User: The target is bacterial 7,8-dihydroneopterin aldolase: MLVKILIENLQLFGHHGVHEHERARGQFFAVDAELEFDLPSKDELSETVDYVCVIERIRAVNESSSFSLMETFAQAIAEEILRNFSRVQRVRVRVRKLHPPLPSDITVGAIAAEVIHDRSRLY

The starting nanobody is: QVQLVESGGGLVQAGGSLRLSCAASGSISDINYMGWYRQAPGKERELVAAIEVEDGPKYYADSVKGRFTISRDNAKNTVYLQMNSLKPEDTAVYYCAAVSDSLNKTYWGQGTQVTVSS

In silico complex, binder last:
Amino acid sequence: MLVKILIENLQLFGHHGVHEHERARGQFFAVDAELEFDLPSKDELSETVDYVCVIERIRAVNESSSFSLMETFAQAIAEEILRNFSRVQRVRVRVRKLHPPLPSDITVGAIAAEVIHDRSRLY
Amino acid sequence: QVQLVESGGGLVQAGGSLRLSCAASGSISDINYMGWYRQAPGKERELVAAIEVEDGPKYYADSVKGRFTISRDNAKNTVYLQMNSLKPEDTAVYYCAAVSDSLNKTYWGQGTQVTVSS
């Protein structure tokens, strides 16, 4: 039986974007992640995916790199999760840019990139 | 244009607390986040804390996590930095900044001195 842990609206300050001024100054992003794995056989923390550790790995990807594309940032997060949490069979990562550089007469809630990555496709 | 007025700096002993204030006025509708930077003599200006003006997400540099708290009073367009457990390493000029990502623009206050004596 497959279950999911959902991380919703993890807010990060990051230095990502296609424009050099975006990367230099930084901006707020929001990250959503869905972690899919087998239902634990016992009601113990050691039998599940520890979402605090997952959040710390997402924060580490955000802090250690400066990506040009949101999809590359999302892919790096997905790969980090699969690499460090062997129970996770499939991960969905969405990165949202909250204040995209658009003309002032255009209003959007966010611009996002989303990746879905199965363990079978890791390498 | 955006004007930023800082207050609350001063001299304090190590372990003490200070609260910085930054009032924003002018064309503030395009501001996406506000923050505090600091610059010690001979060092580059560094981001210390930031707060998004609409949704309220916060950022802290590792050097101040757990000691500093950024907050915002929406009614007064004022951002605060509560600085607790101050260390001599926190000695710097602290600058308020307001950032418009959409306009690619940063507005700066005049700075306020914080001095932490041992």

Where does it sit?

Expert: Its Tyr33 in CDR1 and Tyr59 in CDR2 rest against the target's strand residues Phe13 and Phe28. Binder Asn32 and Glu52 hydrogen-bond to His99 in a target loop, while CDR3 meets the target's helical His21 and Arg25. Numbering is sequential along each chain, with no antibody scheme. All structures and binding changes here are computed, not measured.

User: What happens to binding if we change the binder's Ile51 to Gly?

Expert: Predicted binding is roughly unchanged. This CDR2 position only grazes target Phe28 with either residue, so the side chain seems to add little to the interface. The starting design remains the incumbent, the best so far and the base for the next variant.

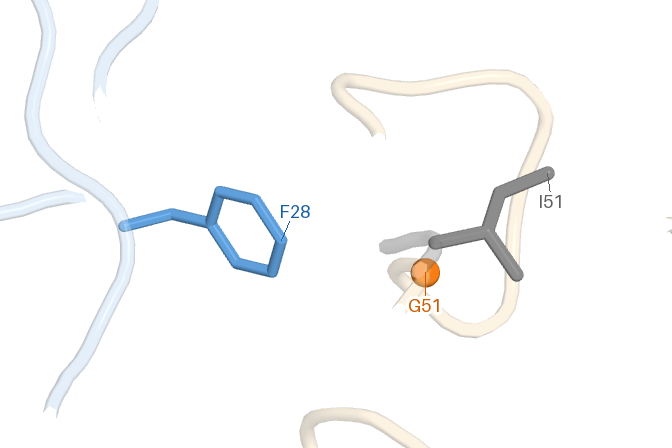
Ile51 to Gly near target Phe28, with the old side chain gray, the new residue orange and the target's residues blue. In every panel, a dashed line is a polar contact in that particular model; the discussion ignores those that don't recur across predictions.

User: Would a variant with Asn32 to Leu and Tyr33 to Val outcompete the incumbent?

Expert: No, it is predicted to lose. In the incumbent, Asn32 hydrogen-bonds to target His99, and Tyr33 touches both target phenylalanines while bonding to the backbone of Arg25 and Gly26. Neither new side chain can form hydrogen bonds, which may matter, but the variant has no reliable pose to inspect.

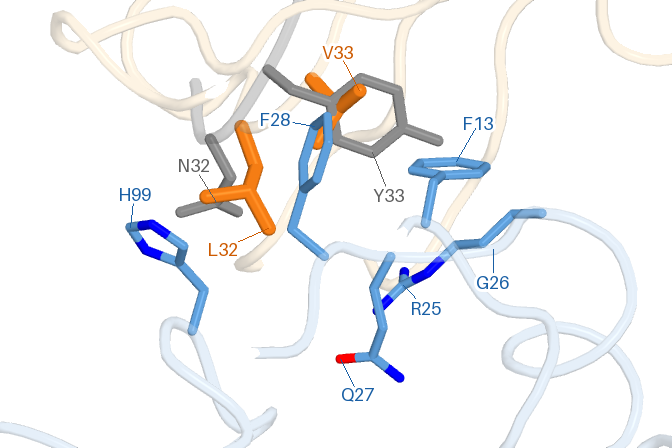
Asn32 to Leu and Tyr33 to Val, with target Phe13, Arg25, Gly26, Phe28 and His99.

User: Would you expect Tyr59 to Ser to loosen the binder's hold?

Expert: Yes, the predicted hold loosens greatly. The variant cannot be placed with confidence, but serine is presumably too small to replace a ring lying against target Phe13 and Phe28.

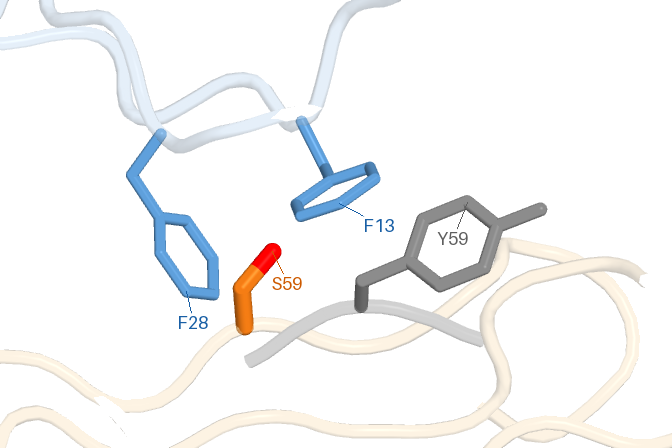
Tyr59 to Ser beside target Phe13 and Phe28.

User: What happens with Asn32 to Asp and Tyr33 to Leu?

Expert: Modelled binding gets much weaker, and no dependable pose emerges. Losing the ring against target Phe13 and Phe28 could be responsible, as could placing a charge beside target His99. The two effects cannot be separated.

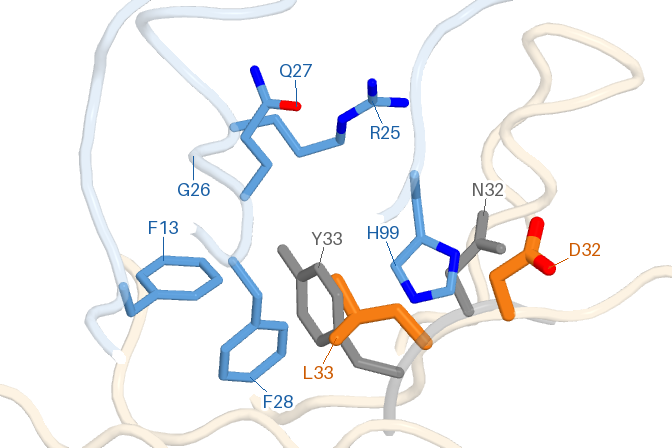
Asn32 to Asp and Tyr33 to Leu, with target Phe13, Arg25, Phe28 and His99.

User: Would the Glu52 to Asp variant outcompete the incumbent?

Expert: Yes, it is predicted to. Aspartate keeps this CDR2 position's packing against target Phe28 and His99 and its hydrogen bond to His99, while binder Pro57 now reaches target Leu98. An acid shorter by one carbon may let the loop settle more snugly. Asp52 is carried forward.

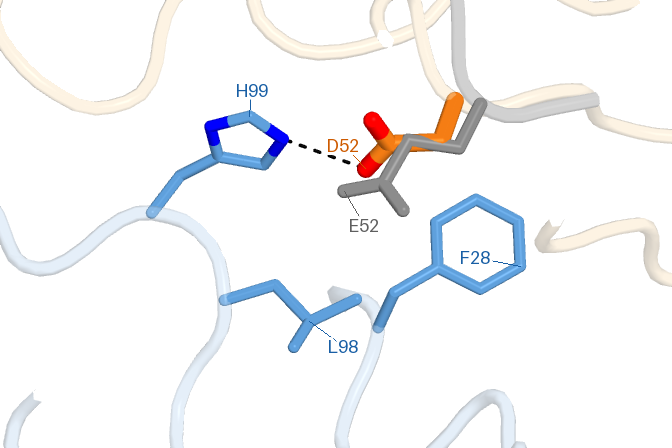
Glu52 to Asp among target Phe28, Leu98 and His99.

User: Would you expect Asp55 to Tyr with Lys105 to Ile to loosen the hold?

Expert: No, the computed hold tightens. Asp55 in CDR2 has no stable partner, whereas tyrosine lies against target Leu98 and His99. Binder Pro57 loses Leu98, and a like-charge pairing of binder Asp62 with target Glu63 also disappears. Position 105 in CDR3 only brushes target Arg25 either way. The new ring is a plausible contributor, though it is not tested alone. Both substitutions are kept.

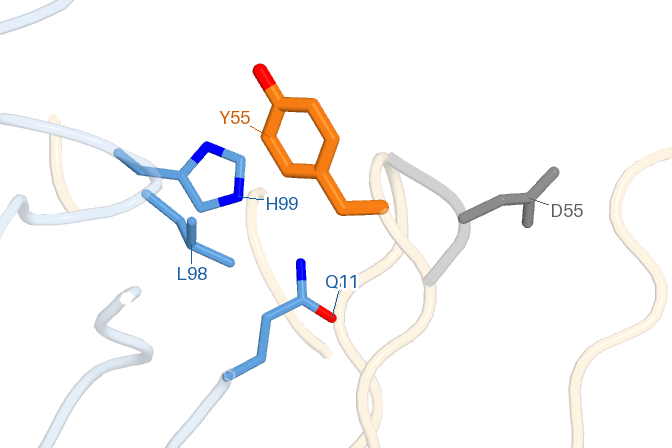
Asp55 to Tyr with target Gln11, Leu98 and His99.

User: What happens if we go with Asp101 to Tyr?

Expert: Predicted binding gets weaker. Asp101 in CDR3 forms a salt bridge with target Arg25. Tyrosine instead touches target Gln27 and His99 and bonds to the Gly26 backbone, which binder Tyr33 releases. The new contacts apparently do not repay the lost charge pair.

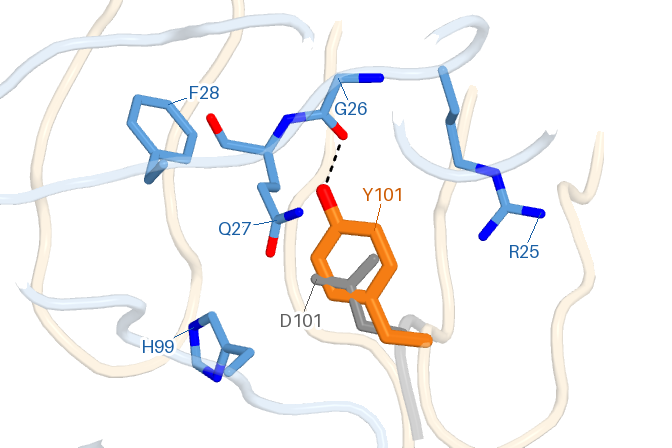
Asp101 to Tyr with target Arg25, Gly26, Gln27 and His99.

User: Would Thr106 to Leu outcompete the incumbent?

Expert: No, it is expected to lose. Both residues at this CDR3 position merely skim target Arg25, and binder Pro57 even regains target Leu98. The contacts don't explain the result.

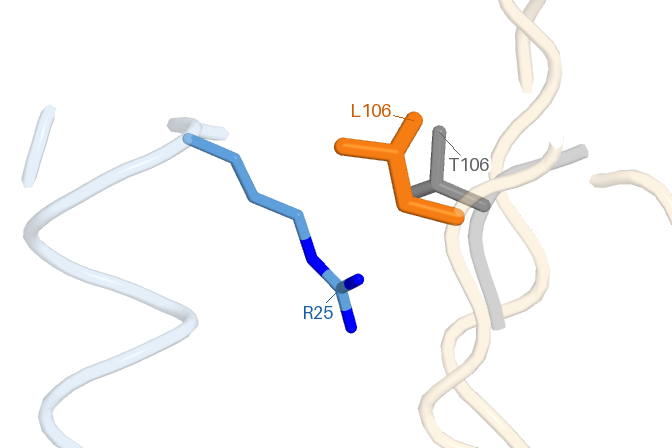
Thr106 to Leu near target Arg25.

User: Would Tyr33 to Trp loosen the hold?

Expert: No, it tightens the modelled hold. Tryptophan gives up the hydrogen bonds to the target backbone at Arg25 and Gly26, but keeps Phe13 and Phe28 and adds packing against Arg25. Broad aromatic coverage seems worth more here than the hydroxyl. Trp33 joins the incumbent.

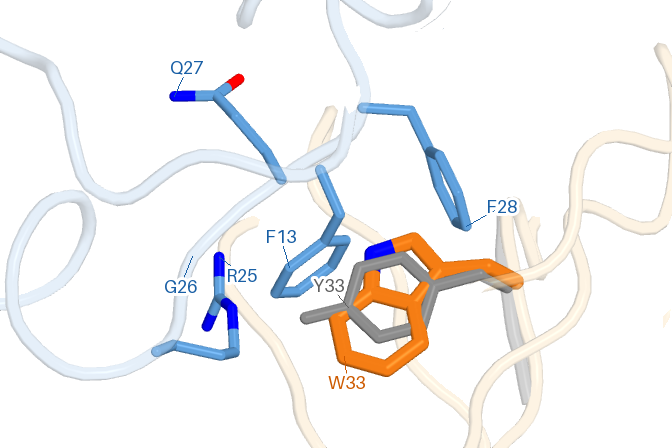
Tyr33 to Trp with target Phe13, Arg25, Gly26 and Phe28.

User: With Trp33 in place, what does Asp101 to Tyr do?

Expert: Predicted binding gets much weaker. Tyrosine again trades the salt bridge with target Arg25 for contacts with Gly26, Gln27 and His99. Binder Thr106 gains a hydrogen bond to Arg25, but Trp33 loses its packing there. Perhaps Asp101 also holds the arginine where tryptophan can lie against it.

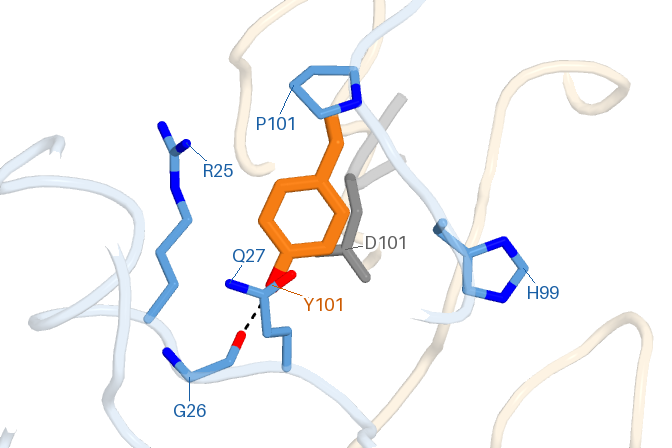
Asp101 to Tyr with target Arg25, Gly26, Gln27, His99 and Pro101.

User: Would Tyr55 to Asn with Lys58 to Phe outcompete the incumbent?

Expert: No, it is predicted to lose badly, and its placement is uncertain. Asparagine lacks the ring that covers target Leu98 and His99, a plausible cost. Lys58 hardly meets target Phe28, but its replacement could contribute too.

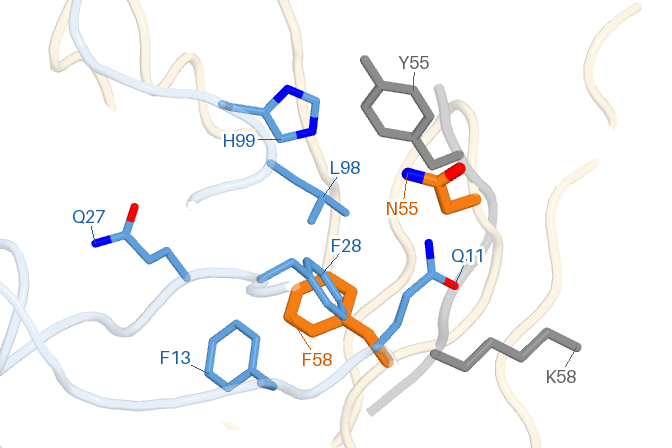
Tyr55 to Asn and Lys58 to Phe, laid onto the earlier design's pose, with target Phe28, Leu98 and His99.

User: Would you expect Ser102 to Leu with Asn104 to His to loosen the hold?

Expert: Yes, the predicted hold loosens. Both new CDR3 residues touch target Pro101, and His104 keeps the bond and packing with target His21 while losing the bond to Arg25. Extra contact with the proline is apparently not enough, though the cause of the decline is unclear.

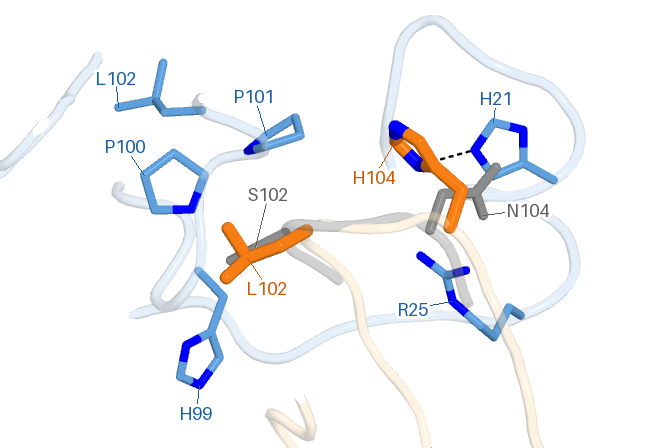
Ser102 to Leu and Asn104 to His, with target His21, Arg25 and Pro101.

User: What happens with Pro57 to Gly and Asn104 to Glu?

Expert: Computed binding improves. Proline's packing against target Gln11 and Phe28 gives way to hydrogen bonds from the binder backbone at Gly57 and Tyr55 to Gln11. Glycine has the backbone NH and flexibility that proline lacks, which may allow this. Glu104 bonds to target His21 and leans on Pro101, dropping the His21 packing and the Arg25 bond. Both substitutions go forward, and neither can be credited alone.

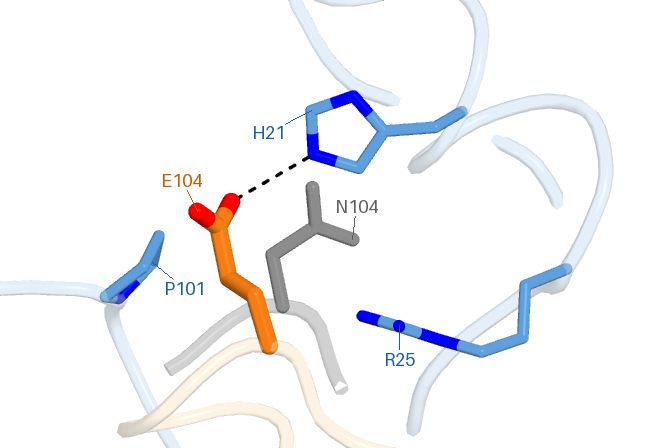
Asn104 to Glu with target His21, Arg25 and Pro101.

User: Would Tyr59 to Phe outcompete the incumbent?

Expert: Plausibly not; their predicted binding is evenly matched. Phenylalanine still covers target Phe13 and Phe28, suggesting that the ring matters and the hydroxyl is dispensable. Binder Asp62 is no longer close to target Glu63, with no evident benefit. Tyr59 stays.

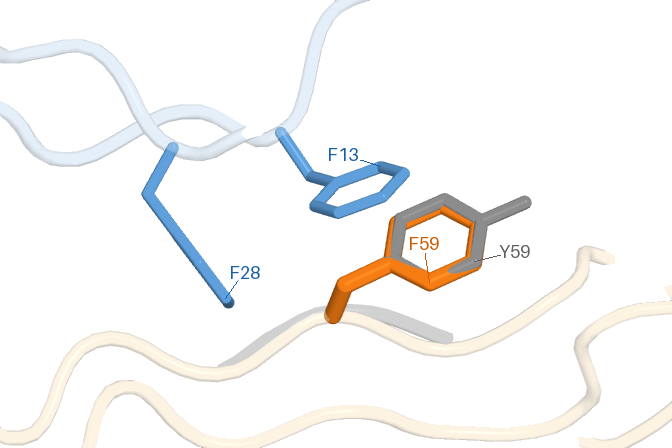
Tyr59 to Phe beside target Phe13 and Phe28.

User: Would Gly57 to Asn with Asp101 to Phe loosen the hold?

Expert: Yes, the modelled hold loosens sharply. Asn57 bonds to target Gln11 and touches Phe28, but binder Tyr55 loses its backbone bond to Gln11. Phe101 lies against target Arg25, Gln27 and His99 without a salt bridge. Target Glu63 also loses a salt bridge to binder Lys65, along with its proximity to binder Asp62. Removing Asp101's charge probably contributes, given the tyrosine variants there.

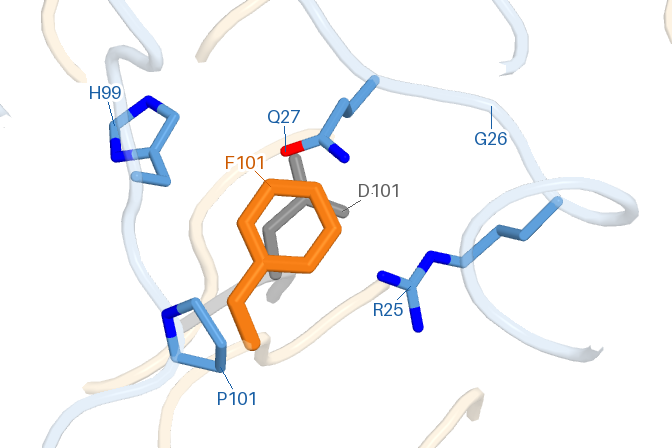
Asp101 to Phe with target Arg25, Gln27 and His99.

User: What happens if we go with Ala50 to Tyr and Asp52 to Gly?

Expert: Predicted binding falls steeply, leaving no trustworthy pose. Both original CDR2 residues touch target Phe28. Tyrosine may crowd a space that suits alanine, while glycine removes the side chain that engages target His99.

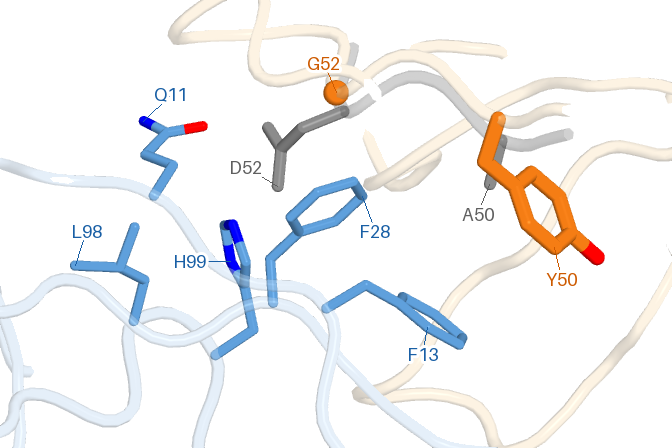
Ala50 to Tyr and Asp52 to Gly, with target Phe13, Phe28 and His99.

User: Would Gly57 to Arg with Glu104 to Tyr outcompete the incumbent?

Expert: No, it is expected to lose by a wide margin. Arg57 touches target Gln11, but both backbone bonds to that residue vanish, as does binder Lys65's bridge to target Glu63. Tyr104 shifts its hydrogen bond from target His21 to His19 and rests against both histidines and Pro101. The added bulk seems a poor exchange for those polar links.

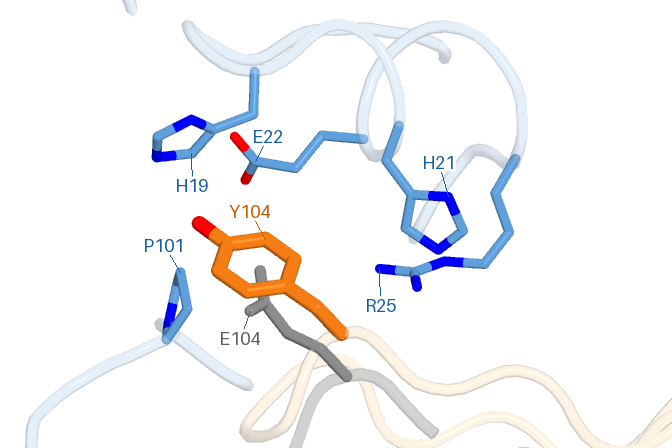
Glu104 to Tyr with target His19, His21 and Pro101.

User: Would you expect Gly57 to Pro with Tyr59 to Leu to loosen the hold?

Expert: Yes, the predicted hold is far looser. Proline regains its packing against target Gln11 and Phe28, but both backbone bonds to Gln11 go, along with binder Lys65's salt bridge. Leu59 reaches target Phe13 but not Phe28, suggesting that it cannot span the pair as a ring does. Either substitution could be costly.

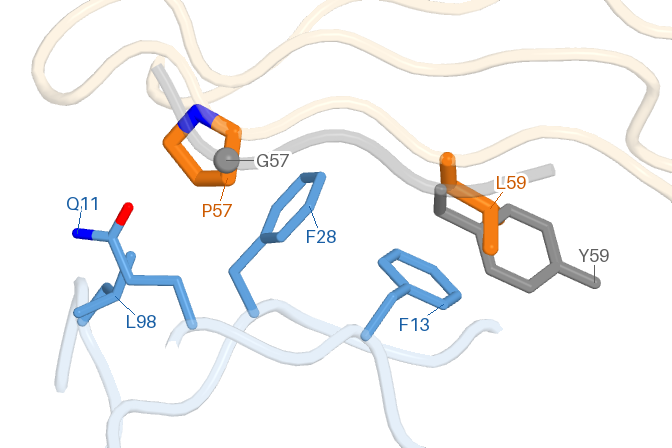
Gly57 to Pro and Tyr59 to Leu, with target Gln11, Phe13 and Phe28.

User: Which design comes out best overall?

Expert: The one combining Tyr33 to Trp, Glu52 to Asp, Asp55 to Tyr, Pro57 to Gly, Asn104 to Glu and Lys105 to Ile. It is predicted to bind far better than the start, with a confidently modelled interface.

Its sequence is: QVQLVESGGGLVQAGGSLRLSCAASGSISDINWMGWYRQAPGKERELVAAIDVEYGGKYYADSVKGRFTISRDNAKNTVYLQMNSLKPEDTAVYYCAAVSDSLEITYWGQGTQVTVSS

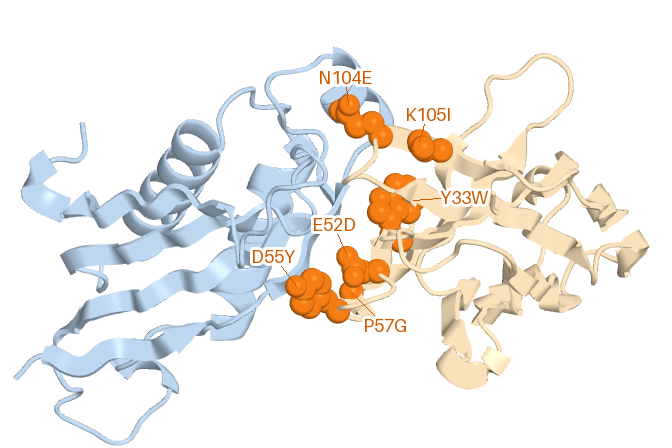
The whole final complex, with the target pale blue, the binder pale orange and the side chains that differ from the start as orange spheres.

User: What does this target want from a binder?

Expert: The predictions favor aromatic rings over target Phe13 and Phe28, with tryptophan at binder position 33 and tyrosine or phenylalanine at 59. They also favor two short acids on the binder, Asp52 to hydrogen-bond with target His99 and Asp101 to pair with target Arg25.

With support only from paired substitutions, they favor binder Tyr55 against target Leu98 and His99, Gly57 for backbone bonding to target Gln11, and Glu104 beside target His21 and Pro101. Binder Asn32 and the small Ala50 look worth keeping, though neither is varied alone.

They argue against removing the binder's rings at 33 or 59 or swapping Asp101's charge for an aromatic group, and less directly against a side chain at 57. At this site, extra packing does not appear to make up for a well-placed salt bridge.